Binder design problems for an FxLYD domain-containing protein

The target is an FxLYD domain-containing protein from Nitrosotalea, and the binder is an antibody Fv. Binder residues carry the prefix H: (heavy chain) or L: (light chain), target residues carry none, and every chain is numbered sequentially from its first residue.

Target sequence: MPTFSFSNMTCTEGVGNVLLTGQFNNNDTFYSVIFLKMLIQDKNGNDLATGYGNISDIKPHESKIFHAITRFSGSFSSCTVQVDNVIPK

Starting design, the first parent: VH: EVQLVESGGGLVQPGGSLRLSCAASGFTIDDLSMHWVRQAPGKGLEWVASISVLAGSTYYADSVKGRFTISADTSKNTAYLQMNSLRAEDTAVYYCARFPYPGFPGDESYWGQGTLVTVSS VL: DIQMTQSPSSLSASVGDRVTITCRASQSIGGYLAWYQQKPGKAPKLLIYSASTLQSGVPSRFSGSRSGTDFTLTISSLQPEDFATYYCQQQMLDSPYTFGQGTKVEIK

Folding the sequences together gives this model.
Amino acid sequence: MPTFSFSNMTCTEGVGNVLLTGQFNNNDTFYSVIFLKMLIQDKNGNDLATGYGNISDIKPHESKIFHAITRFSGSFSSCTVQVDNVIPK
Amino acid sequence: EVQLVESGGGLVQPGGSLRLSCAASGFTIDDLSMHWVRQAPGKGLEWVASISVLAGSTYYADSVKGRFTISADTSKNTAYLQMNSLRAEDTAVYYCARFPYPGFPGDESYWGQGTLVTVSS
Amino acid sequence: DIQMTQSPSSLSASVGDRVTITCRASQSIGGYLAWYQQKPGKAPKLLIYSASTLQSGVPSRFSGSRSGTDFTLTISSLQPEDFATYYCQQQMLDSPYTFGQGTKVEIK
């Protein structure tokens, strides 16, 4: 079982930004904050833009809806998120 | 040029209702979050409510939850704050605002000039 | 909610003084903190974002720093136009955008 997992992720284009919405699943200890890095990439996997998000006060075996956002206009192939840093409770 | 213009403030009795408007120009409100912040006379800034049209979400301060409703009409590029069951402690200047996002270099804050709401018998 | 404890609530200073204002967050907010200046009858004006980045057009005598959950706004040499009230604001995504209670900087 992975320590952290993401599910139900959707990217929505706004005017000059991209919003990623998803579910974060904590299979580890209690964290005060999970900091997220969002990536917009082309078909070759090259980074086109980065963004940020966070999840606060997440208990063991808890799931929370999260958002991440980046400033970007143009074509992209993938919109993904990864854990950047964590702060234990 | 980005502008935010509040309107709809005035004098109202306790228990009454008022609807504030925040007309935006120079950007579309379905892009980034819009906020209401209030400031009671001689007091500090208090965040009241936020709406993200893109995310489909709204957030409220505990002091107004259940009484105030934030909304947006994207066809008019305008955000609203419906204030019900008003109390004397709701007396304040109400600002609409956009806040800078930390990961966006050169982003700005934008505030209207504020609209006064007075709740008094 | 994330509580922002700002100190002092007021201070008196003279032109040329070094002024330091602090803000403490009740939990980690990374560097997601802004400082605003507000003059009477005016809307707040952004000075610093991302804890330490000076907004365009803001004089270099203003600076911000962070140590863990403690944040500092410094005015290196106070000018007559700097007499105002200053607020910190945490800007974590998807949480209330809470402000510190403010610090009024007055002429001595």
């Amino acid at each position: 079982m992975p320590t952290f997992s993401f599910s139900n992720m959707t990217c929505t284009e706004g005017v000059g930004n991209v919003l990623l919405t998803g579910q974060f699943n904590n299979n580890d200890t209690f964290y005060s904050v999970i900091f997220l890095k969002m990536l917009i990439q082309d078909k070759n996997g090259n980074d086109l833009a980065t963004g940020y998000g966070n999840i606060s006060d997440i208990k063991p075996h808890e799931s929370k809806i999260f958002h991440a956002i980046t400033r970007f206009s143009g074509s992209f192939s993938s919109c993904t998120v990864q854990v950047d840093n964590v702060i234990p409770k | 040029e980005v502008q935010l213009v509040e309107s709809g403030g005035g004098l109202v009795q306790p228990g009454g209702s008022l609807r504030l408007s925040c007309a935006a120009s120079g950007f579309t409100i379905d892009d980034l979050s819009m906020h209401w912040v209030r400031q009671a006379p001689g007091k500090g800034l208090e965040w009241v409510a936020s709406i993200s049209v893109l995310a489909g979400s709204t957030y409220y301060a505990d002091s107004v939850k259940g009484r105030f409703t934030i909304s947006a009409d994207t066809s008019k590029n305008t955000a609203y704050l419906q204030m019900n069951s008003l109390r004397a402690e709701d007396t304040a200047v109400y600002y609409c605002a956009r806040f800078p996002y930390p990961g966006f270099p050169g982003d700005e804050s934008y505030w209207g000039q504020g609209t006064l709401v007075t709740v008094s018998s | 909610d994330i509580q922002m404890t700002q100190s002092p609530s007021s201070l008196s200073a003279s032109v040329g003084d070094r002024v330091t204002i602090t803000c403490r967050a009740s939990q980690s907010i990374g560097g997601y903190l802004a400082w605003y200046q507000q003059k009477p009858g005016k809307a707040p004006k952004l000075l610093i974002y991302s804890a330490s980045t000076l907004q365009s057009g803001v004089p270099s005598r203003f600076s911000g720093s962070r140590s863990g959950t403690d944040f500092t706004l410094t005015i290196s040499s106070l000018q007559p136009e700097d007499f105002a009230t200053y607020y910190c604001q945490q800007q974590m995504l998807d949480s209330p955008y809470t402000f510190g209670q403010g610090t009024k900087v007055e002429i001595k």

All structures and all effects on binding here are computed, best read as reasonable guesses from a prediction model and not as measurements.

1. Problem: In CDR-H2, is valine in place of H:Leu54 tolerated without loss of affinity?

Solution: No, predicted affinity is lost, and the parent stays as it is. In the parent, H:Leu54 rests against Thr12 and Leu19 of the target. Valine keeps no lasting contact with either. It is also nonpolar but shorter, so it probably fails to fill the same space.

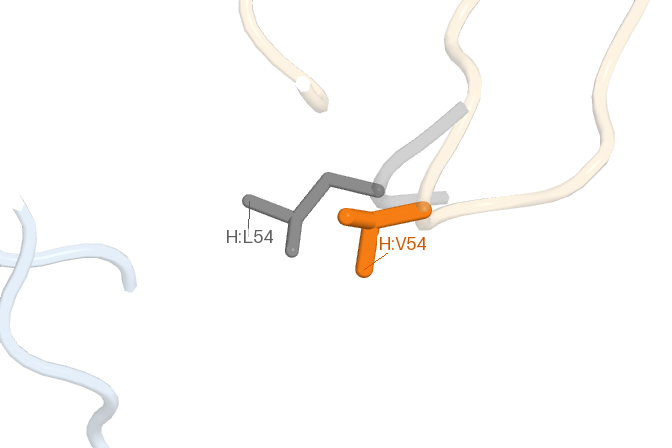
Valine in place of H:Leu54, with the old binder laid onto the new pose and no target residue close enough to be drawn; the old side chain is gray and the new one orange, and target residues, where drawn, are blue. These views use one predicted model apiece and draw its polar contacts as dashes; a bond that most other predictions lack is treated as absent in the text.

2. Problem: Does the design with arginine in place of H:Ala55 (CDR-H2) and alanine in place of L:Asp94 (CDR-L3) weaken or strengthen the association of the binder with the target?

Solution: It weakens it, by a large predicted margin, so the parent is kept. H:Ala55 is a small side chain sitting against His67, while L:Asp94 has no steady partner in this parent. The model gives no trustworthy placement for the new pair. A long charged group may not fit where alanine sat, but the two swaps are not separated.

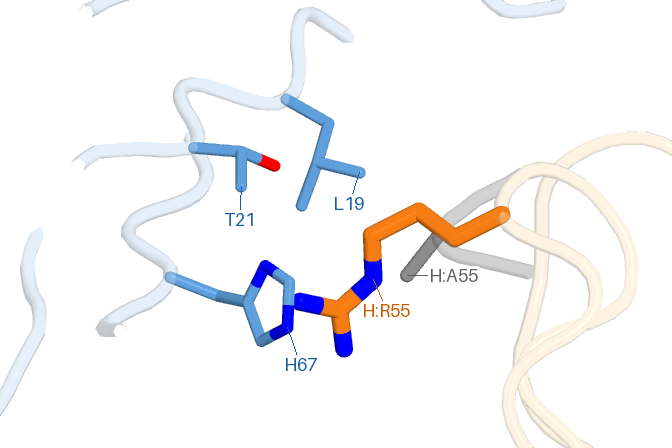
Arginine in place of H:Ala55, laid onto the earlier design's pose, with target residues Leu19, Thr21 and His67.

3. Problem: Choose one label for phenylalanine in place of L:Met92, in CDR-L3: beneficial, detrimental, or neutral.

Solution: Detrimental, and strongly so by prediction; the parent does not change. L:Met92 lies against Val33, Phe35 and Asn54. With phenylalanine the model cannot settle on a reliable pose, so there are no new contacts to compare. One inference is that the rigid ring adapts less easily than flexible methionine in this parent.

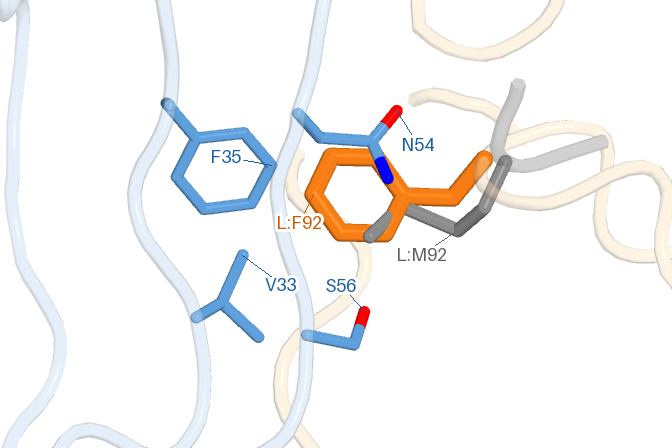
Phenylalanine in place of L:Met92, laid onto the earlier design's pose, with target residues Val33, Phe35, Asn54 and Ser56.

4. Problem: What do threonine in place of H:Asp31 (CDR-H1) and glutamine in place of L:Asp94 (CDR-L3) do to the binder's affinity for the target?

Solution: Together they lower it, the model predicts, and the parent carries on unchanged. H:Asp31 touches Val15 and makes a hydrogen bond from its own backbone to Asn17; L:Asp94 has no steady contact. The new binding pose is uncertain. Both swaps remove a negative charge, which may matter, but neither can be blamed alone.

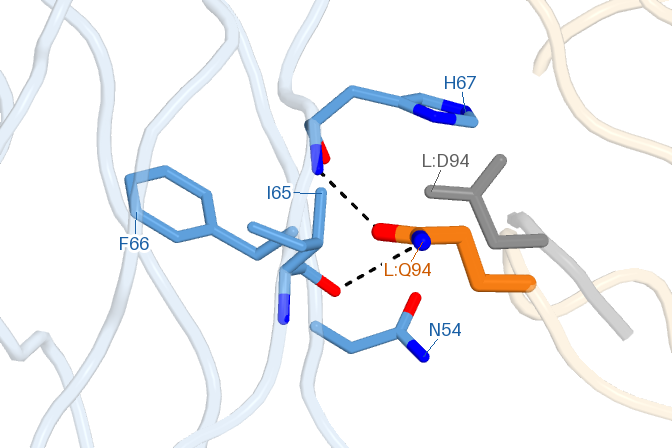
Glutamine in place of L:Asp94, with target residues Asn54, Ile65, Phe66 and His67.

5. Problem: True or false: asparagine in place of H:Asp31 (CDR-H1), joined with tryptophan in place of L:Tyr32 (CDR-L1), would boost the binder's affinity for the target.

Solution: False; predicted affinity goes down, and the parent holds its place. H:Asn31 still hydrogen-bonds to Asn17, but it now lies against Gly14 where aspartate touched Val15. L:Trp32 keeps Tyr52 and gives up Phe35. L:Asp94 gains a hydrogen bond to His67, evidently not enough to compensate. The larger ring may fit less well beside Phe35, though the pair is tested only together.

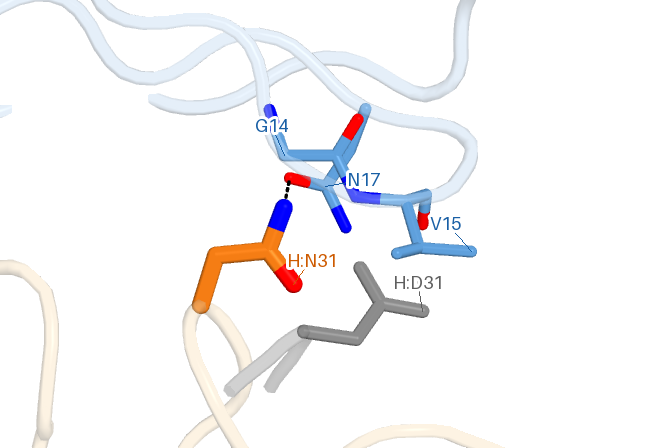
Asparagine in place of H:Asp31, with target residues Gly14, Val15 and Asn17.

6. Problem: True or false: the design with tryptophan in place of H:Tyr101, in CDR-H3, binds the target less tightly than the parent does.

Solution: False; predicted binding is roughly equal, so the swap is not carried forward. Tyrosine and tryptophan both lie against Ile69, and H:Phe104 additionally reaches Tyr52. One broad aromatic side chain replaces another, which plausibly explains why little changes.

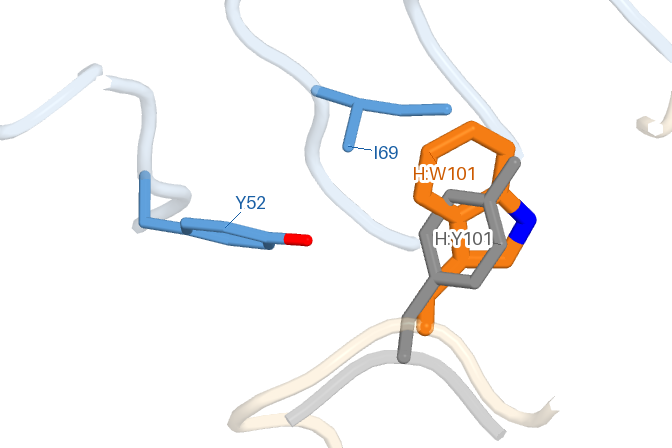
Tryptophan in place of H:Tyr101, with target residues Tyr52 and Ile69.

7. Problem: Is leucine in place of H:Ser52, in CDR-H2, tolerated without loss of affinity?

Solution: Yes, and predicted affinity improves by a large margin; this design becomes the parent. H:Ser52 has no steady contact, whereas H:Leu52 rests on His67. Around it, H:Asp31 forms a salt bridge with Arg71, H:Ser57 hydrogen-bonds to His67, and H:Tyr101 hydrogen-bonds to the backbone of Tyr52. As the only swap, leucine earns the credit, probably because its larger nonpolar surface fills space that serine left open.

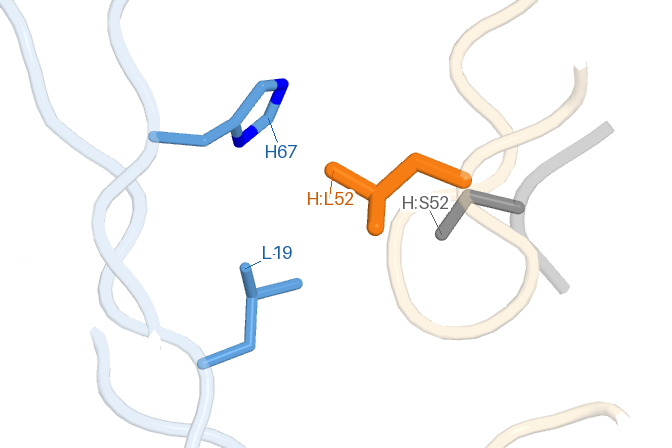
Leucine in place of H:Ser52, with target residues Leu19 and His67.

8. Problem: Does the design with methionine in place of H:Leu54 (CDR-H2) and glutamate in place of L:Ile29 (CDR-L1) weaken or strengthen the association of the binder with the target?

Solution: It does neither, by prediction, and the parent stays. H:Met54 covers the same Thr12, Gly14 and Leu19 as leucine did, as might be expected of a nonpolar side chain of similar reach. At L:29, isoleucine only grazes Phe35, and glutamate only grazes Ser32 and Val33. Elsewhere, L:Asp94 trades its contacts with Asn54 and Ser56 for hydrogen bonds to His67, and H:Ala55 settles against His67.

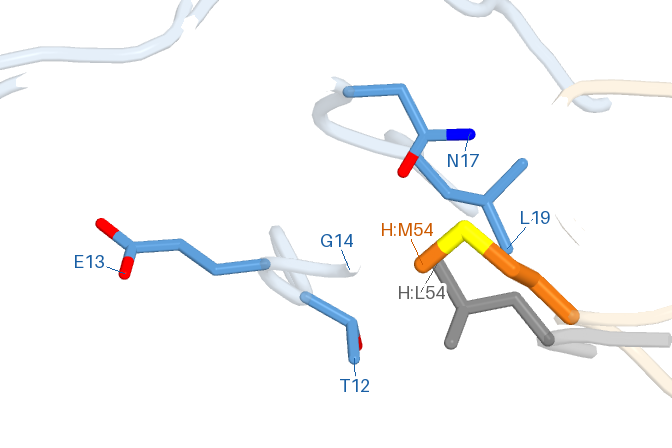
Methionine in place of H:Leu54, with target residues Thr12, Glu13, Gly14, Asn17 and Leu19.

9. Problem: Choose one label for the pair leucine in place of H:Asp31 (CDR-H1) and asparagine in place of H:Asp107 (CDR-H3): beneficial, detrimental, or neutral.

Solution: Detrimental, with a large predicted loss; the parent is retained. Both aspartates form salt bridges with Arg71 in the parent. H:Leu31 keeps the backbone hydrogen bond to Asn17 and lies against Gly16 and Asn17, but H:Asn107 has no steady contact. H:Glu108 picks up a salt bridge with Arg71, while H:Tyr101 leaves Ile69. Losing two negative partners for one positive residue is a likely cause, though their shares are unknown.

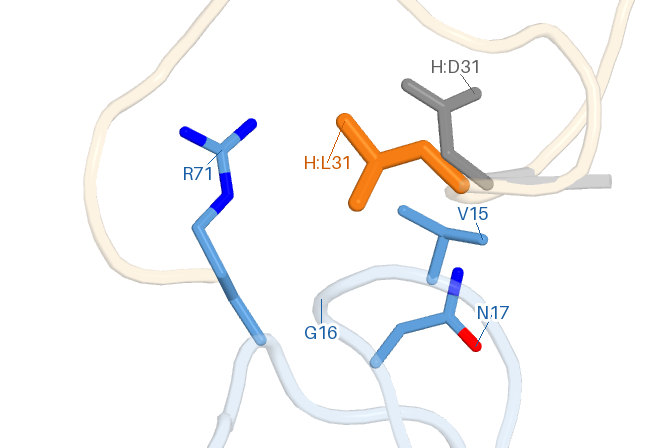
Leucine in place of H:Asp31, with target residues Val15, Gly16, Asn17 and Arg71.

10. Problem: What do tyrosine in place of H:Asp31 (CDR-H1) and leucine in place of H:Tyr101 (CDR-H3) do to the binder's affinity for the target?

Solution: Nothing meaningful; predicted affinity holds steady and the parent remains. H:Tyr31 keeps the backbone hydrogen bond to Asn17 but loses the salt bridge with Arg71. H:Leu101 only skims Ile69, Thr70 and Arg71, where tyrosine lay against Tyr52 and Ile69 and hydrogen-bonded to their backbones. H:Arg98 also moves away from the like-charged Arg71, which may offset some of the loss.

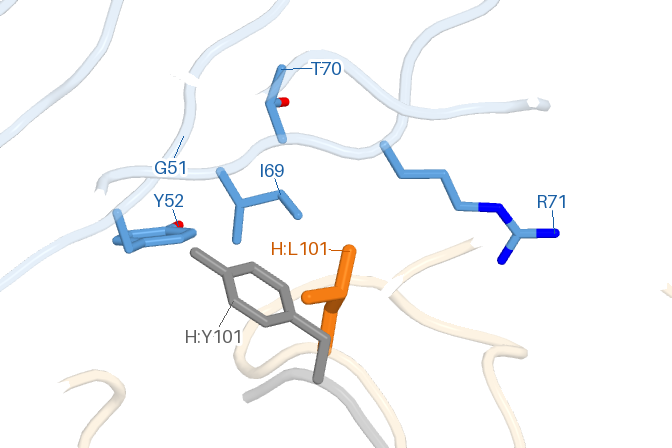
Leucine in place of H:Tyr101, with target residues Gly51, Tyr52, Ile69, Thr70 and Arg71.

11. Problem: True or false: tyrosine in place of H:Asp31 (CDR-H1), aspartate in place of H:Arg98 (CDR-H3) and phenylalanine in place of L:Leu93 (CDR-L3) would together boost the binder's affinity for the target.

Solution: False; predicted affinity goes down, and the parent is kept. H:Tyr31 holds its backbone hydrogen bond to Asn17 and lies on Arg71, replacing a salt bridge. H:Arg98 sits near the like-charged Arg71, yet H:Asp98 finds no steady partner there. L:Phe93 keeps its backbone hydrogen bond to Asn54 and shifts from His67 and Ala68 to Tyr52, Gly53 and Ile69. These contacts do not clearly explain the loss.

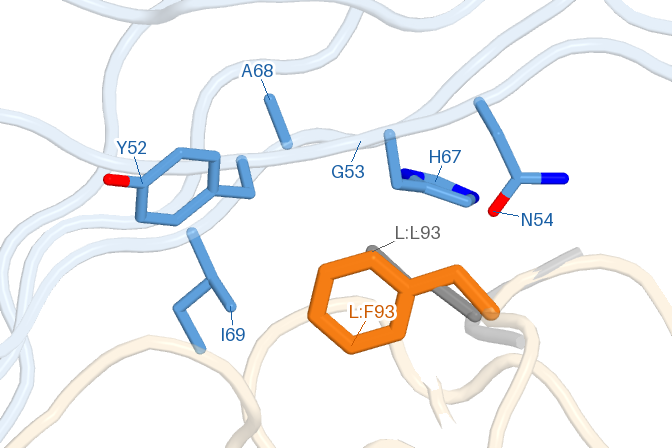
Phenylalanine in place of L:Leu93, with target residues Tyr52, Gly53, Asn54, His67, Ala68 and Ile69.

12. Problem: True or false: the design with leucine in place of H:Phe104 (CDR-H3), isoleucine in place of L:Leu93 and tyrosine in place of L:Asp94 (both CDR-L3) binds the target less tightly than the parent does.

Solution: True, it is predicted to bind far less tightly, and the parent stands. H:Leu104 keeps Thr70 but not Arg71. L:Ile93 retains the backbone hydrogen bond to Asn54 and touches Gly53, leaving His67 and Ala68. L:Tyr94 lies on His67 but gives up aspartate's hydrogen bonds to Asn54 and Ser56. H:Tyr101 also leaves Tyr52. Lost polar contacts at L:94 may contribute, but the three swaps cannot be told apart.

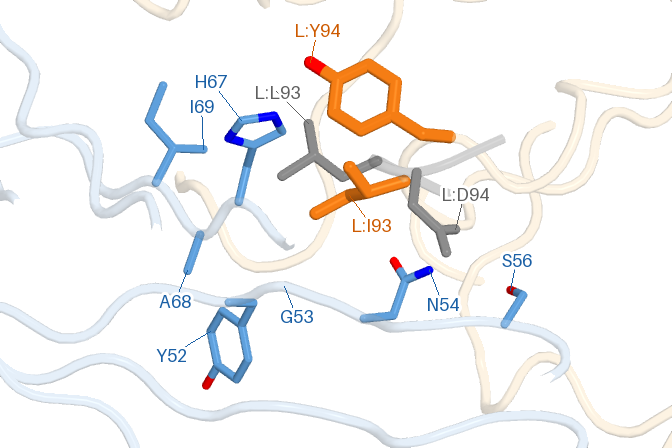
Isoleucine in place of L:Leu93 and tyrosine in place of L:Asp94, with target residues Tyr52, Gly53, Asn54, Ser56, His67, Ala68 and Ile69.

13. Problem: Are arginine in place of H:Tyr101 (CDR-H3), tyrosine in place of L:Met92 and lysine in place of L:Leu93 (both CDR-L3) tolerated together without loss of affinity?

Solution: No, much affinity is lost by prediction, and the parent is unchanged. The originals touch largely nonpolar or aromatic residues: H:Tyr101 meets Tyr52 and Ile69, L:Met92 meets Val33, Phe35 and Asn54, and L:Leu93 meets His67 and Ala68. No dependable pose emerges for the replacements. Two added positive charges probably suit such surroundings poorly, though no single swap is isolated.

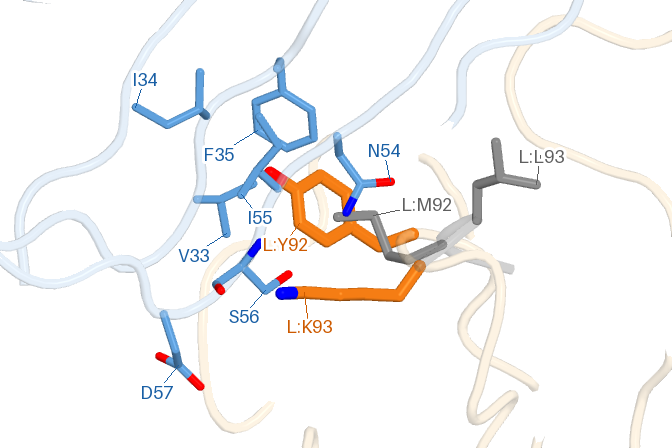
Tyrosine in place of L:Met92 and lysine in place of L:Leu93, laid onto the earlier design's pose, with target residues Val33, Ile34, Phe35, Asn54, Ile55, Ser56 and Asp57.

14. Problem: Does the design with tyrosine in place of H:Pro102 (CDR-H3) and phenylalanine in place of L:Met92 (CDR-L3) weaken or strengthen the association of the binder with the target?

Solution: It strengthens it, the model predicts, and becomes the parent. H:Pro102 only brushes Tyr52; H:Tyr102 lies firmly on it, plausibly a favorable meeting of aromatic rings. L:Phe92 keeps Val33, Phe35 and Asn54. H:Leu32 gains Asn17, L:Leu93 gains Ile69, and L:Asp94 hydrogen-bonds to the backbone of His67. In exchange, H:Asp31 loses its salt bridge with Arg71 and H:Tyr101 its contacts with Tyr52. L:Phe92 did badly alone in Problem 3, so its effect seems to depend on the parent.

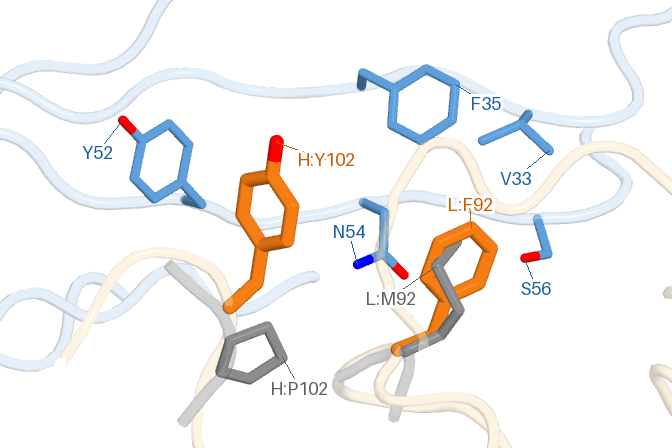
Phenylalanine in place of L:Met92 and tyrosine in place of H:Pro102, with target residues Val33, Phe35, Tyr52, Asn54 and Ser56.

15. Problem: Choose one label for the trio isoleucine in place of H:Tyr101 (CDR-H3), histidine in place of L:Gln27 (CDR-L1) and isoleucine in place of L:Leu93 (CDR-L3): beneficial, detrimental, or neutral.

Solution: Beneficial, by prediction, and the trio is carried forward. Both isoleucines stay against Ile69, as their predecessors did. L:Gln27 hydrogen-bonds to the backbone of Ser32; L:His27 instead touches Ser32, Val33 and Asp57 and hydrogen-bonds to Asp57. H:Leu54 gains Glu13 and L:Ser95 a hydrogen bond to Ser56, while H:Leu32 leaves Asn17 and H:Leu52 leaves Leu19. The new polar link to Asp57 may help, but the trio shares the credit.

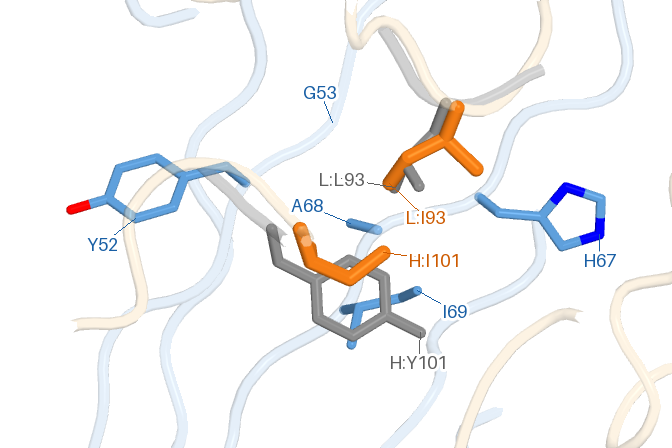
Isoleucine in place of L:Leu93 and isoleucine in place of H:Tyr101, with target residues Tyr52, Gly53, His67, Ala68 and Ile69.

The design from Problem 15 is the overall best, and its predicted binding is far stronger than the starting design's. It carries six swaps: H:Leu52, H:Ile101, H:Tyr102, L:His27, L:Phe92 and L:Ile93.

Final design: VH: EVQLVESGGGLVQPGGSLRLSCAASGFTIDDLSMHWVRQAPGKGLEWVASILVLAGSTYYADSVKGRFTISADTSKNTAYLQMNSLRAEDTAVYYCARFPIYGFPGDESYWGQGTLVTVSS VL: DIQMTQSPSSLSASVGDRVTITCRASHSIGGYLAWYQQKPGKAPKLLIYSASTLQSGVPSRFSGSRSGTDFTLTISSLQPEDFATYYCQQQFIDSPYTFGQGTKVEIK

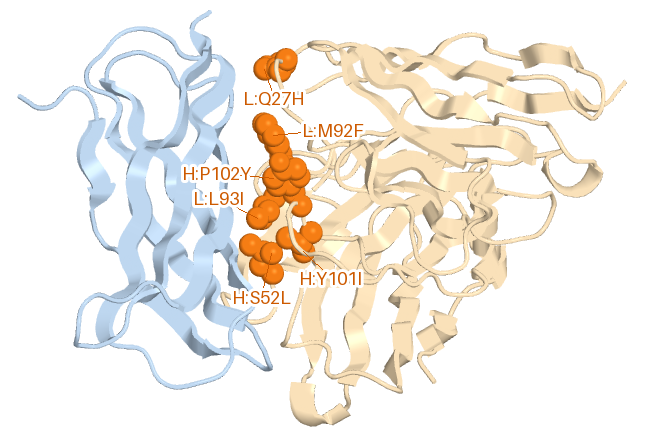
The whole final complex, with the target pale blue, the binder pale orange, and the side chains that differ from the start shown as orange spheres.

What this target wants from a binder

The predictions most clearly favor a nonpolar side chain at H:52, where leucine meets His67; it is the only gain traced to a single swap. At H:54 they favor one long enough to reach Thr12 and Leu19: leucine serves, methionine holds level alongside another swap, and valine falls short.

Around Ile69, H:101 accepts tryptophan, and leucine or isoleucine in company, while arginine appears only in a large loss. Isoleucine at L:93 appears in both a loss and a gain, so its neighbors matter. Aromatic residues at H:102 and L:92 face Tyr52 and Phe35 in the final design, but phenylalanine at L:92 depends on its setting.

Charge needs care. Keeping H:Asp107 opposite Arg71 looks prudent, since its removal was tested only within a large loss. H:Asp31 is less clear: most replacements came with losses, yet tyrosine was once neutral. Aspartate at L:94, which can bond to His67, is favored, as every replacement belonged to a losing combination. L:His27 offers a polar link to Asp57.

The predictions advise against shortening H:54, placing positive charge near Ile69, or removing both aspartates that face Arg71. They also caution against assuming that a swap behaves the same in every parent.